Designing a minibinder against a NIPSNAP family protein

The surface covered by this binder lies on a NIPSNAP family protein from Phycisphaeraceae. It takes in the target's N-terminal helix, where hydrophobic side chains sit among lysines and arginines, and a second helical patch from much later in the chain. The binder has 90 residues in three helices. All structures and binding effects described here are predicted by computation, not measured in a laboratory.

Target sequence: MPEDAGALIVRFFQRKAELVRKRSGNPDQLNTGPKRSLERPSQNSLVYELRTYTAADGKLDALESRFRDHTMDLFERHGMKNIAYWIPIDVPNTLVYVLAHQDRDAAKKSWRSFVNDQDWQRVFKASRAEGPLVVRIESVFMKATDYSPMP

Starting binder sequence: SGELYIVLNVLEFLLPQMKEILDDFAIEAPDQFTDYLIQVNEKMEMAESVRNFVASSDSEKEKEKAVKEAFNSIEAFFNRAFDKLEKYLQ

Co-folded model of the target and the binder:
Amino acid sequence: MPEDAGALIVRFFQRKAELVRKRSGNPDQLNTGPKRSLERPSQNSLVYELRTYTAADGKLDALESRFRDHTMDLFERHGMKNIAYWIPIDVPNTLVYVLAHQDRDAAKKSWRSFVNDQDWQRVFKASRAEGPLVVRIESVFMKATDYSPMP
Amino acid sequence: SGELYIVLNVLEFLLPQMKEILDDFAIEAPDQFTDYLIQVNEKMEMAESVRNFVASSDSEKEKEKAVKEAFNSIEAFFNRAFDKLEKYLQ
């Protein structure tokens, strides 16, 4: 057994090194949130995140229920402000929503604490009892323009 | 024996490493990786429970069985997790 533990260590770090190499073979495009002047933060200094979920066939209602009953509250618990939720009129099985974050670093921290929340993990697991609800997620980080009628 | 604690120490060293990797990927793709975060937490609890059992049991045979079962379960989990992570990056 100690020899097996030694082999496990070697194999683990070999596979970890391969992941790191494969992931960083293309330079990381990680964008940290903008460092804004501390003198006069504007109401439009927030970072917004547009998220587009494509539901699995027949699963949009279940996805909406998960957001309505659980996910929106969990977002607020972890510092992600719900802005708005939409259903595209001409694109089926799709939910679109916007969150606000203080900056890109705050977004990263909020998402990390959210995915590790035990209430979220329980809800996520239960909601997938008959298969996945979501087959595709897209995310775009945005800043408001000065001509936007909303923040 | 001391060998059992060596094995448990290795498992408890590697599990947080796997959790850190899975955290980074779950931020990008929560629907693909949240289940793996659930599993790594379960394996961390398993390792702690087996350590407590090894510390309190009088049966060397039962201690070895528990450690071997935990090792095999966690090794299999690491294989599944790395397979998933590698596929995601293809």

At the start, binder helices 1 and 3 lie along the target's N-terminal helix, while the end of helix 1 and part of helix 2 reach target R112, V115 and N116. Each mutant is made from the running best and compared with it, and every edit names a binder position.

We begin with N79D in helix 3, where the asparagine only grazes target R15. If this edit is made, binding to the target is likely to be comparable. The aspartate forms salt bridges with target R11 and R15, but exposed ion pairs may gain little more than they cost in lost hydration. The starting design stays.

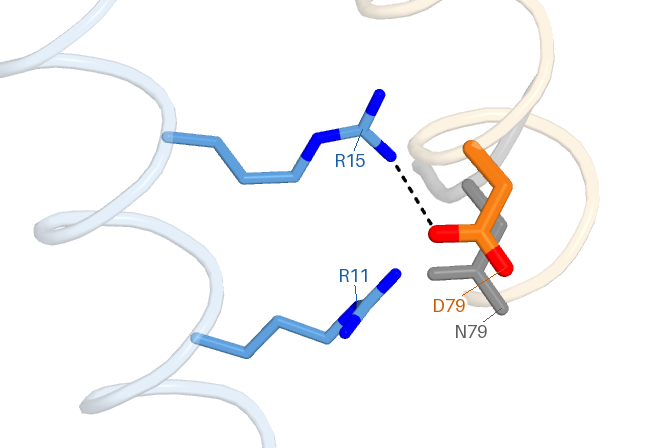
N79D beside target R11 and R15, with the old side chain gray, the new one orange and target residues blue. In every panel, a dashed line is a polar contact in that particular model; the text counts only contacts that most of the models share.

The next mutant combines Q32M and L85H. Binder Q32, in helix 2, has no lasting target contact, and L85, in helix 3, rests on target L19. If the binder takes on both edits, its engagement with the target will likely be enhanced. The methionine lies against target V134, V135 and R136, the histidine only brushes L19, and binder T34 gains packing and a hydrogen bond with target W120. A flexible nonpolar side chain plausibly helps anchor helix 2, though neither edit is tested alone. Both are carried forward.

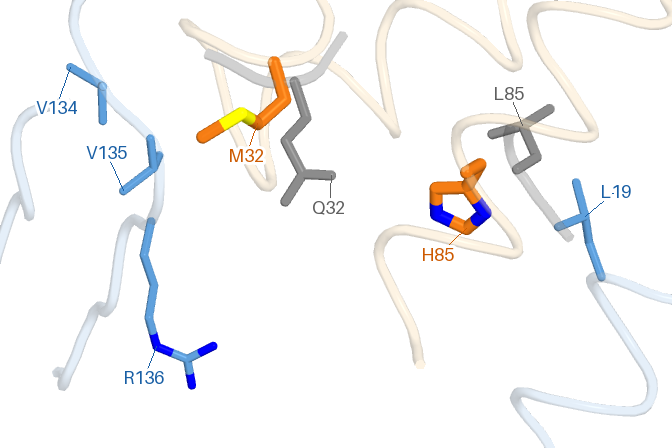
Q32M and L85H with target L19, V134, V135 and R136.

Q17E changes a helix 1 glutamine that sits against target F12 and F13. Versus the running best, this mutant is probably a much weaker binder. The glutamate keeps F12 and pairs with target K16, but loses F13. Holding a charge beside aromatic rings may cost more than the salt bridge repays.

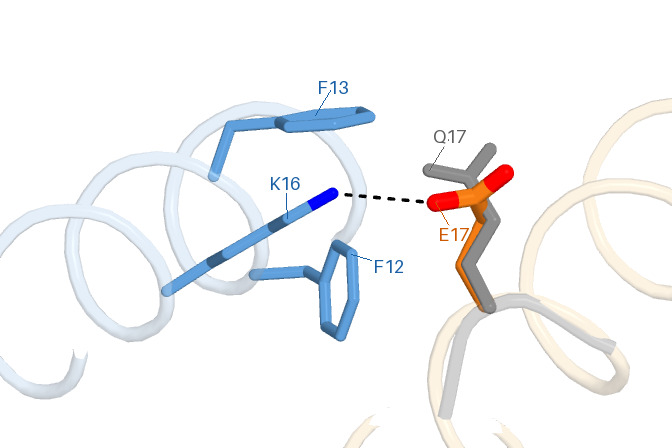
Q17E with target F12, F13 and K16.

Now consider M18P with I38L. Binder M18, in helix 1, touches target F12, and I38, in helix 2, touches target Q121. Against the target, this mutant is predicted to perform far worse than the running best. The binder shifts position, and the proline leaves F12 and just reaches target R112, while the leucine meets target Q121, F124 and K125. Proline lacks the backbone hydrogen bond donor that a helix uses, making it the likelier cause, although the edits are not separated.

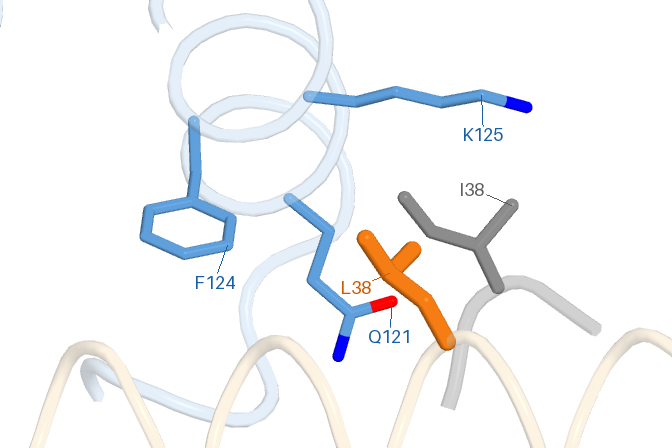
I38L with target Q121, F124 and K125.

N79D returns on the current design, where the asparagine again lies at the edge of target R15. In the modelling, it neither helps nor hurts binding. The aspartate bridges to R15, and binder L89 picks up target K22, R23 and N26. Added contacts need not mean a better design, and the edit is not kept.

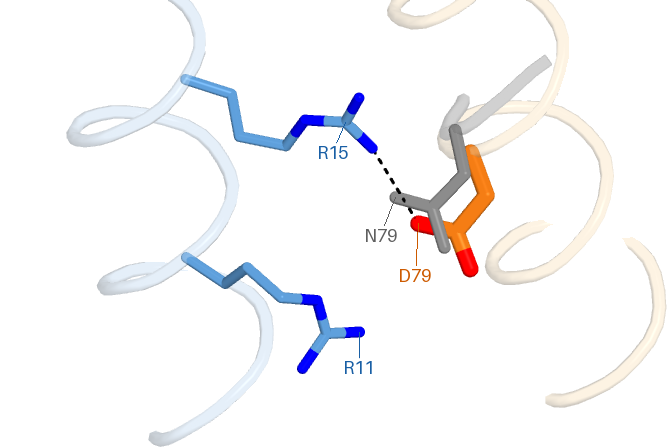
N79D with target R11 and R15.

At the end of helix 1, I27L replaces an isoleucine resting on target W111 and R112. If it is introduced, the predicted verdict for binding is impairment. The leucine keeps both partners and adds target K108, so the contacts do not explain the loss. It may simply fit this site less comfortably.

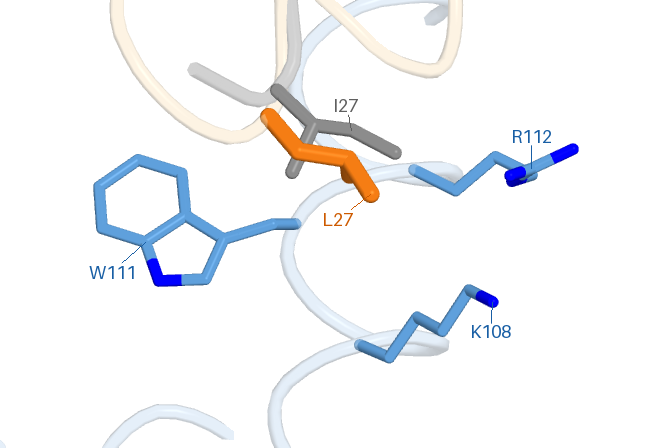
I27L with target K108, W111 and R112.

E48K reverses a charge in helix 2, at a position with no persistent target contact. If this edit is made, binding is likely to be better. The lysine also finds no steady partner, although binder L89 now leans on target R23. Any benefit is presumably indirect, and the contacts give no clear cause. E48K joins the running best.

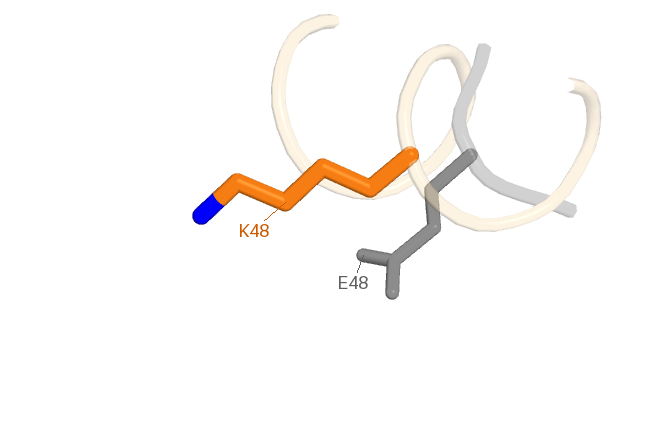
E48K, with no target residue near enough to draw.

D24K and F25V alter neighbours in helix 1. The aspartate lightly touches target R23 and K108, and the phenylalanine lies against R23. If the binder takes on this pair, its engagement will likely be impaired. The lysine has no stable contact, the valine scarcely reaches R23, and binder P30 and M32 lose target V115 and V134, respectively. Charge repulsion and the loss of a broad ring could each contribute.

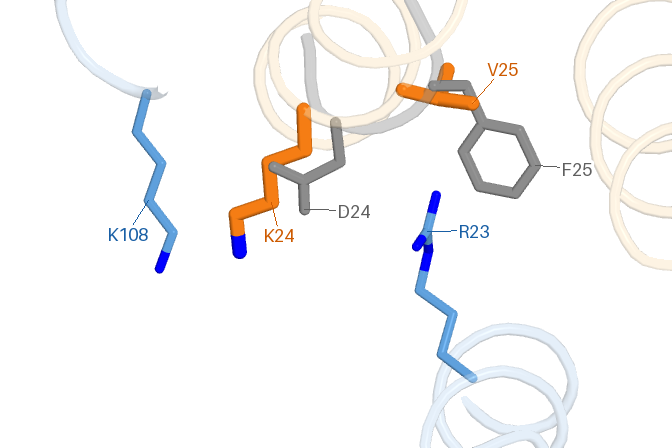
D24K and F25V with target R23 and K108.

Another mutant pairs N41H with D83Y. Binder N41, in helix 2, skims target Q121, while D83, in helix 3, forms a salt bridge with target R15. Versus the running best, this is probably the weaker binder by a wide margin. The histidine finds no regular partner, and the tyrosine lies against R15 without balancing its charge. The lost ion pair is a reasonable suspect, but the histidine may share responsibility.

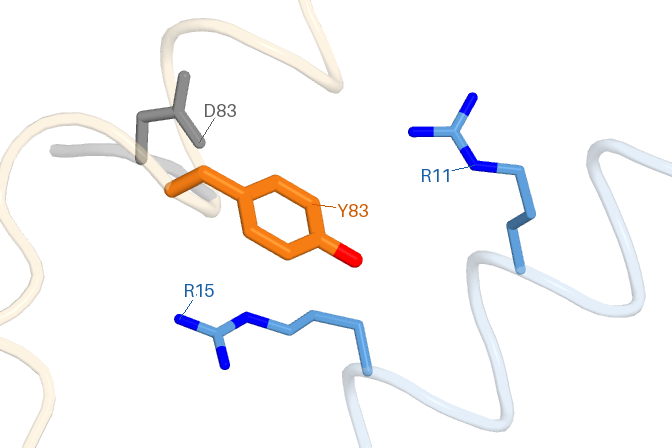
D83Y with target R11 and R15.

I27E revisits the isoleucine that sits on target W111 and R112. Against the target, this mutant is expected to perform better than the running best. The glutamate keeps that packing and adds salt bridges to target K108 and R112. Nearby, binder E20 pairs with R112 and binder D24 with K108. Unlike isoleucine or leucine, glutamate offers both a short hydrocarbon stem and a complementary charge, which likely suits this basic patch. The edit is carried forward.

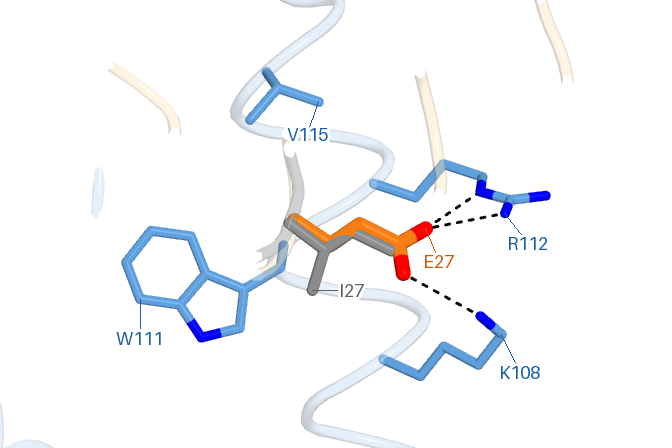
I27E with target K108, W111, R112 and V115.

F78W enlarges a helix 3 ring that contacts target L8 and F12. When binding is computed, the edit neither helps nor hurts. The tryptophan keeps F12 but loses L8, while binder I21 gains F12 and binder E86 pairs with target K22. Gains and losses around the larger ring may roughly cancel, and phenylalanine stays.

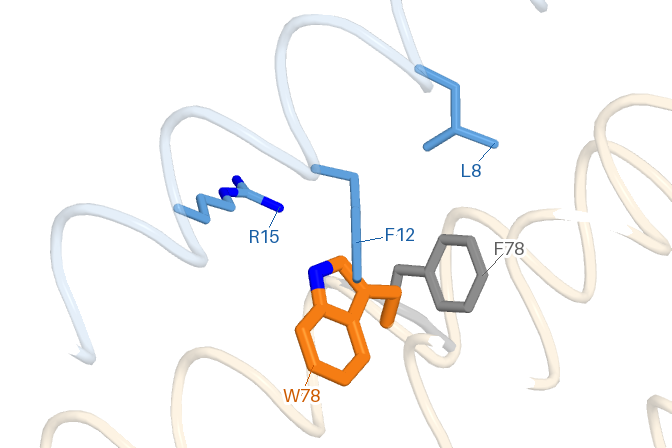
F78W with target L8, F12 and R15.

D31V and L37Y both fall in helix 2. The aspartate pairs with target R66 and touches target F124 and V134, while the leucine meets target V115. If they are introduced, the expected verdict for binding is severe impairment. The valine instead contacts target Y53, W120 and I137, and the tyrosine adds target N116. The R66 salt bridge disappears, as do those from binder E20 and D24. These losses probably matter, though neither edit can be singled out.

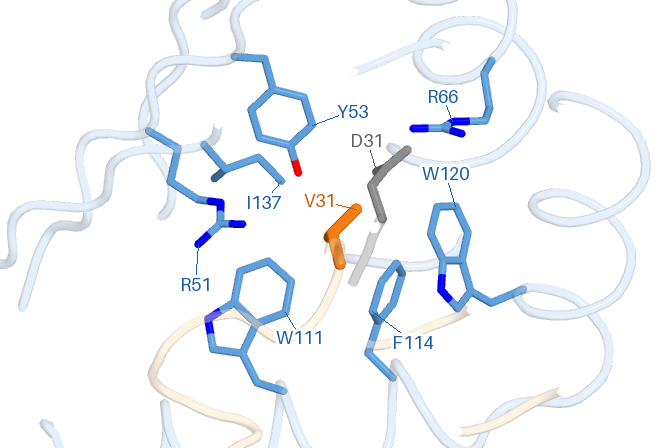
D31V with target residues including Y53, R66, W120 and I137.

V10I lengthens a helix 1 side chain lying against target A5 and I9. If this edit is made, binding is likely to be about the same. Isoleucine keeps both partners, suggesting room for an extra carbon but little reward for it. The running best is unchanged.

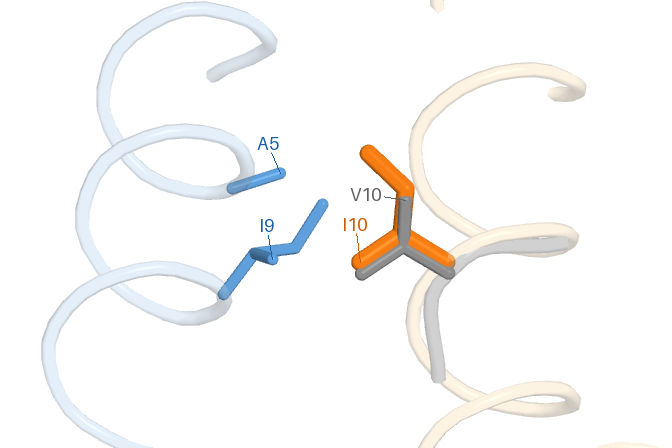
V10I with target A5 and I9.

F13W changes the binder's helix 1 phenylalanine that meets the target's own F13. If the binder takes on this edit, its engagement will likely be greatly impaired. The tryptophan touches target I9 and F13, while binder L14 loses target F13 and binder N79 loses a hydrogen bond to target R15. The bulkier ring may disturb the fit between the helices, though the contacts alone do not explain so large a drop.

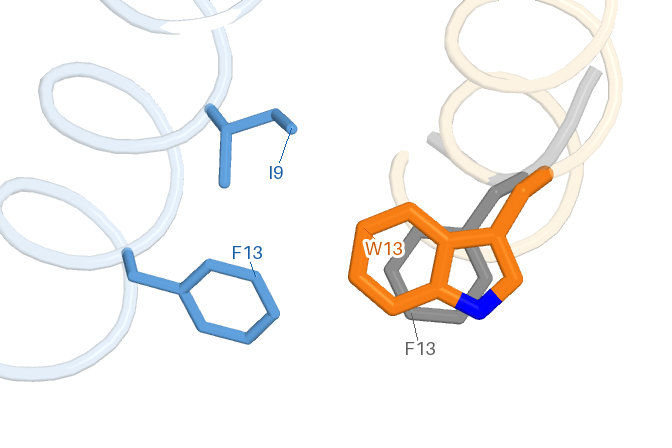
F13W with target I9 and F13.

Next come E27Y and E75L. Binder E27 bridges to target K108 and R112 and rests on W111, while binder E75, in helix 3, touches target L8 and pairs with target R11. Versus the running best, this mutant is probably a far weaker binder. The tyrosine retains only W111, and the leucine hardly meets L8. Removing acidic partners from both target patches is the likely cause, with each edit's share unknown.

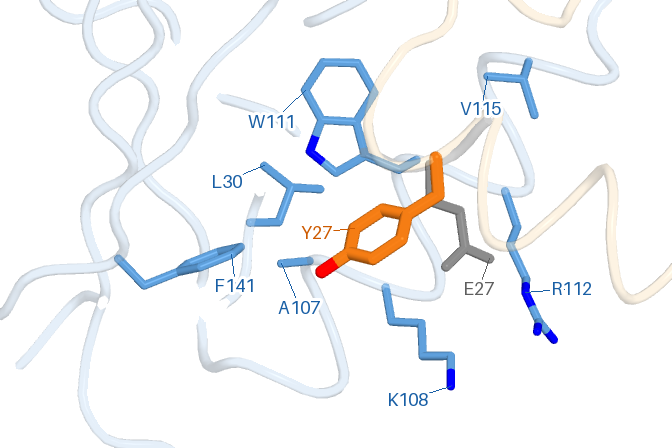
E27Y with target residues including K108, W111, R112 and V115.

V7E replaces a valine early in helix 1 that contacts target M1 and P2. Against the target, this mutant is predicted to perform much worse than the running best. The glutamate keeps only M1, and binder V67 loses its own contact with that residue. A charge probably disrupts the small hydrophobic cluster around the target's N-terminus.

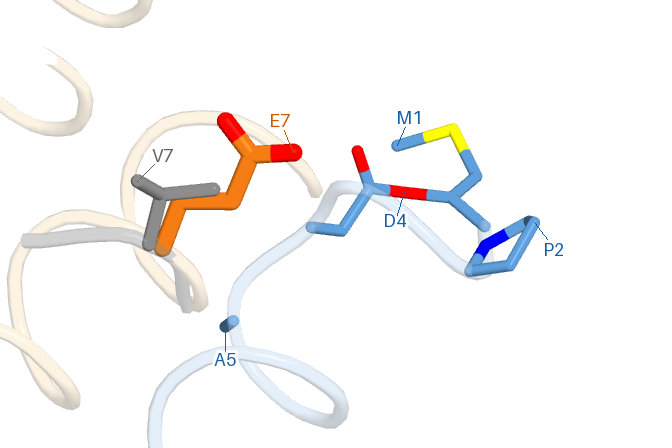
V7E with target M1, P2, D4 and A5.

Q17Y and D24Y place tyrosines in helix 1, where the glutamine touches target F12 and the aspartate now pairs with target K108 and R112. In the modelling, these edits hurt binding badly. Binder Y17 meets target F12 and F13, while Y24 turns to target R23. The aspartate's salt bridges vanish, along with those from binder E20 to R112 and binder E27 to K108. Damage to this network seems a likely cause, though bulk at position 17 may also count.

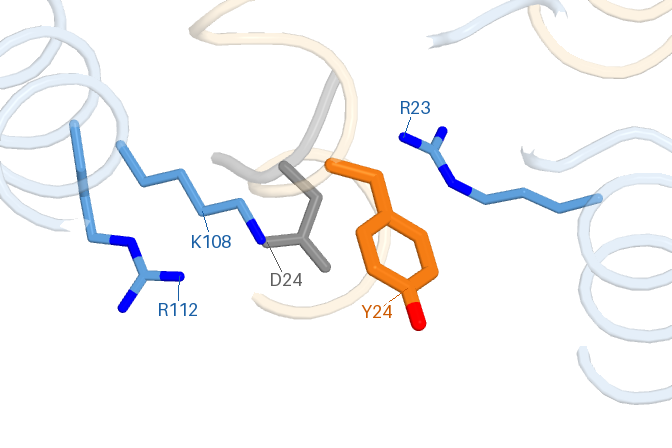
D24Y with target R23, K108 and R112.

D31E extends the helix 2 aspartate that pairs with target R66 and lies against target F124 and V134. If it is introduced, the predicted verdict for binding is a large impairment. Glutamate keeps the same partners, so the contacts offer no explanation. Perhaps the site cannot accept a longer side chain without strain.

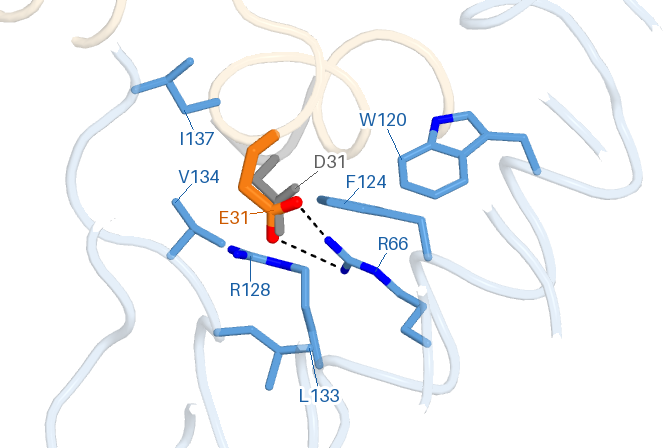
D31E with target residues including R66, F124 and V134.

The best design overall carries I27E, Q32M, E48K and L85H. It is predicted to bind far better than the starting design, and its interface is modelled with confidence.

Final binder sequence: SGELYIVLNVLEFLLPQMKEILDDFAEEAPDMFTDYLIQVNEKMEMAKSVRNFVASSDSEKEKEKAVKEAFNSIEAFFNRAFDKHEKYLQ

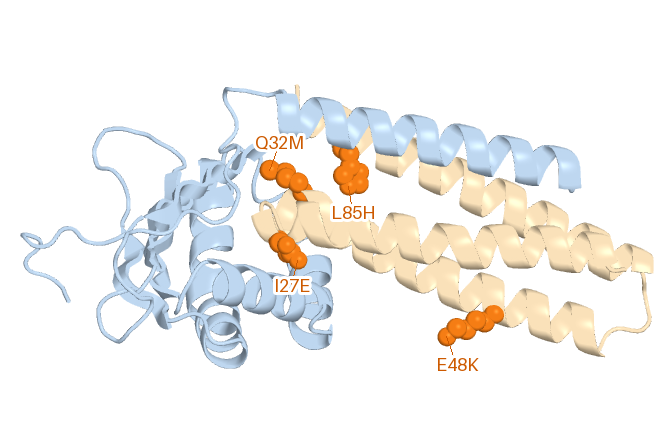
The final complex, with the target pale blue, the binder pale orange and side chains that differ from the start as orange spheres.

What does this target want from a binder? Along its N-terminal helix, the predictions favor a closely fitted nonpolar face, with binder V7, V10, F13, L14, M18, F71, F78 and F82 covering target M1, A5, L8, I9, F12 and F13. They favor acids opposite the basic residues: binder E20, D24 and E27 at target K108 and R112, and binder E75, D83 and E86 at target R11 and R15. Of these, glutamate at 27 has the most direct support. In helix 2 they favor the short aspartate at 31 facing target R66, and methionine at 32 against target V134 to R136, the latter tested only together with histidine at 85. Lysine at 48 is favored for no evident reason at the interface.

The predictions argue against glutamate at binder positions 7, 17 and 31, tryptophan at 13 and leucine at 27. Paired edits also suggest avoiding proline within helix 1 and the removal of acids that face the target's lysines and arginines. Extra bulk at 10 or 78 and an extra acid at 79 are tolerated, but bring no predicted gain.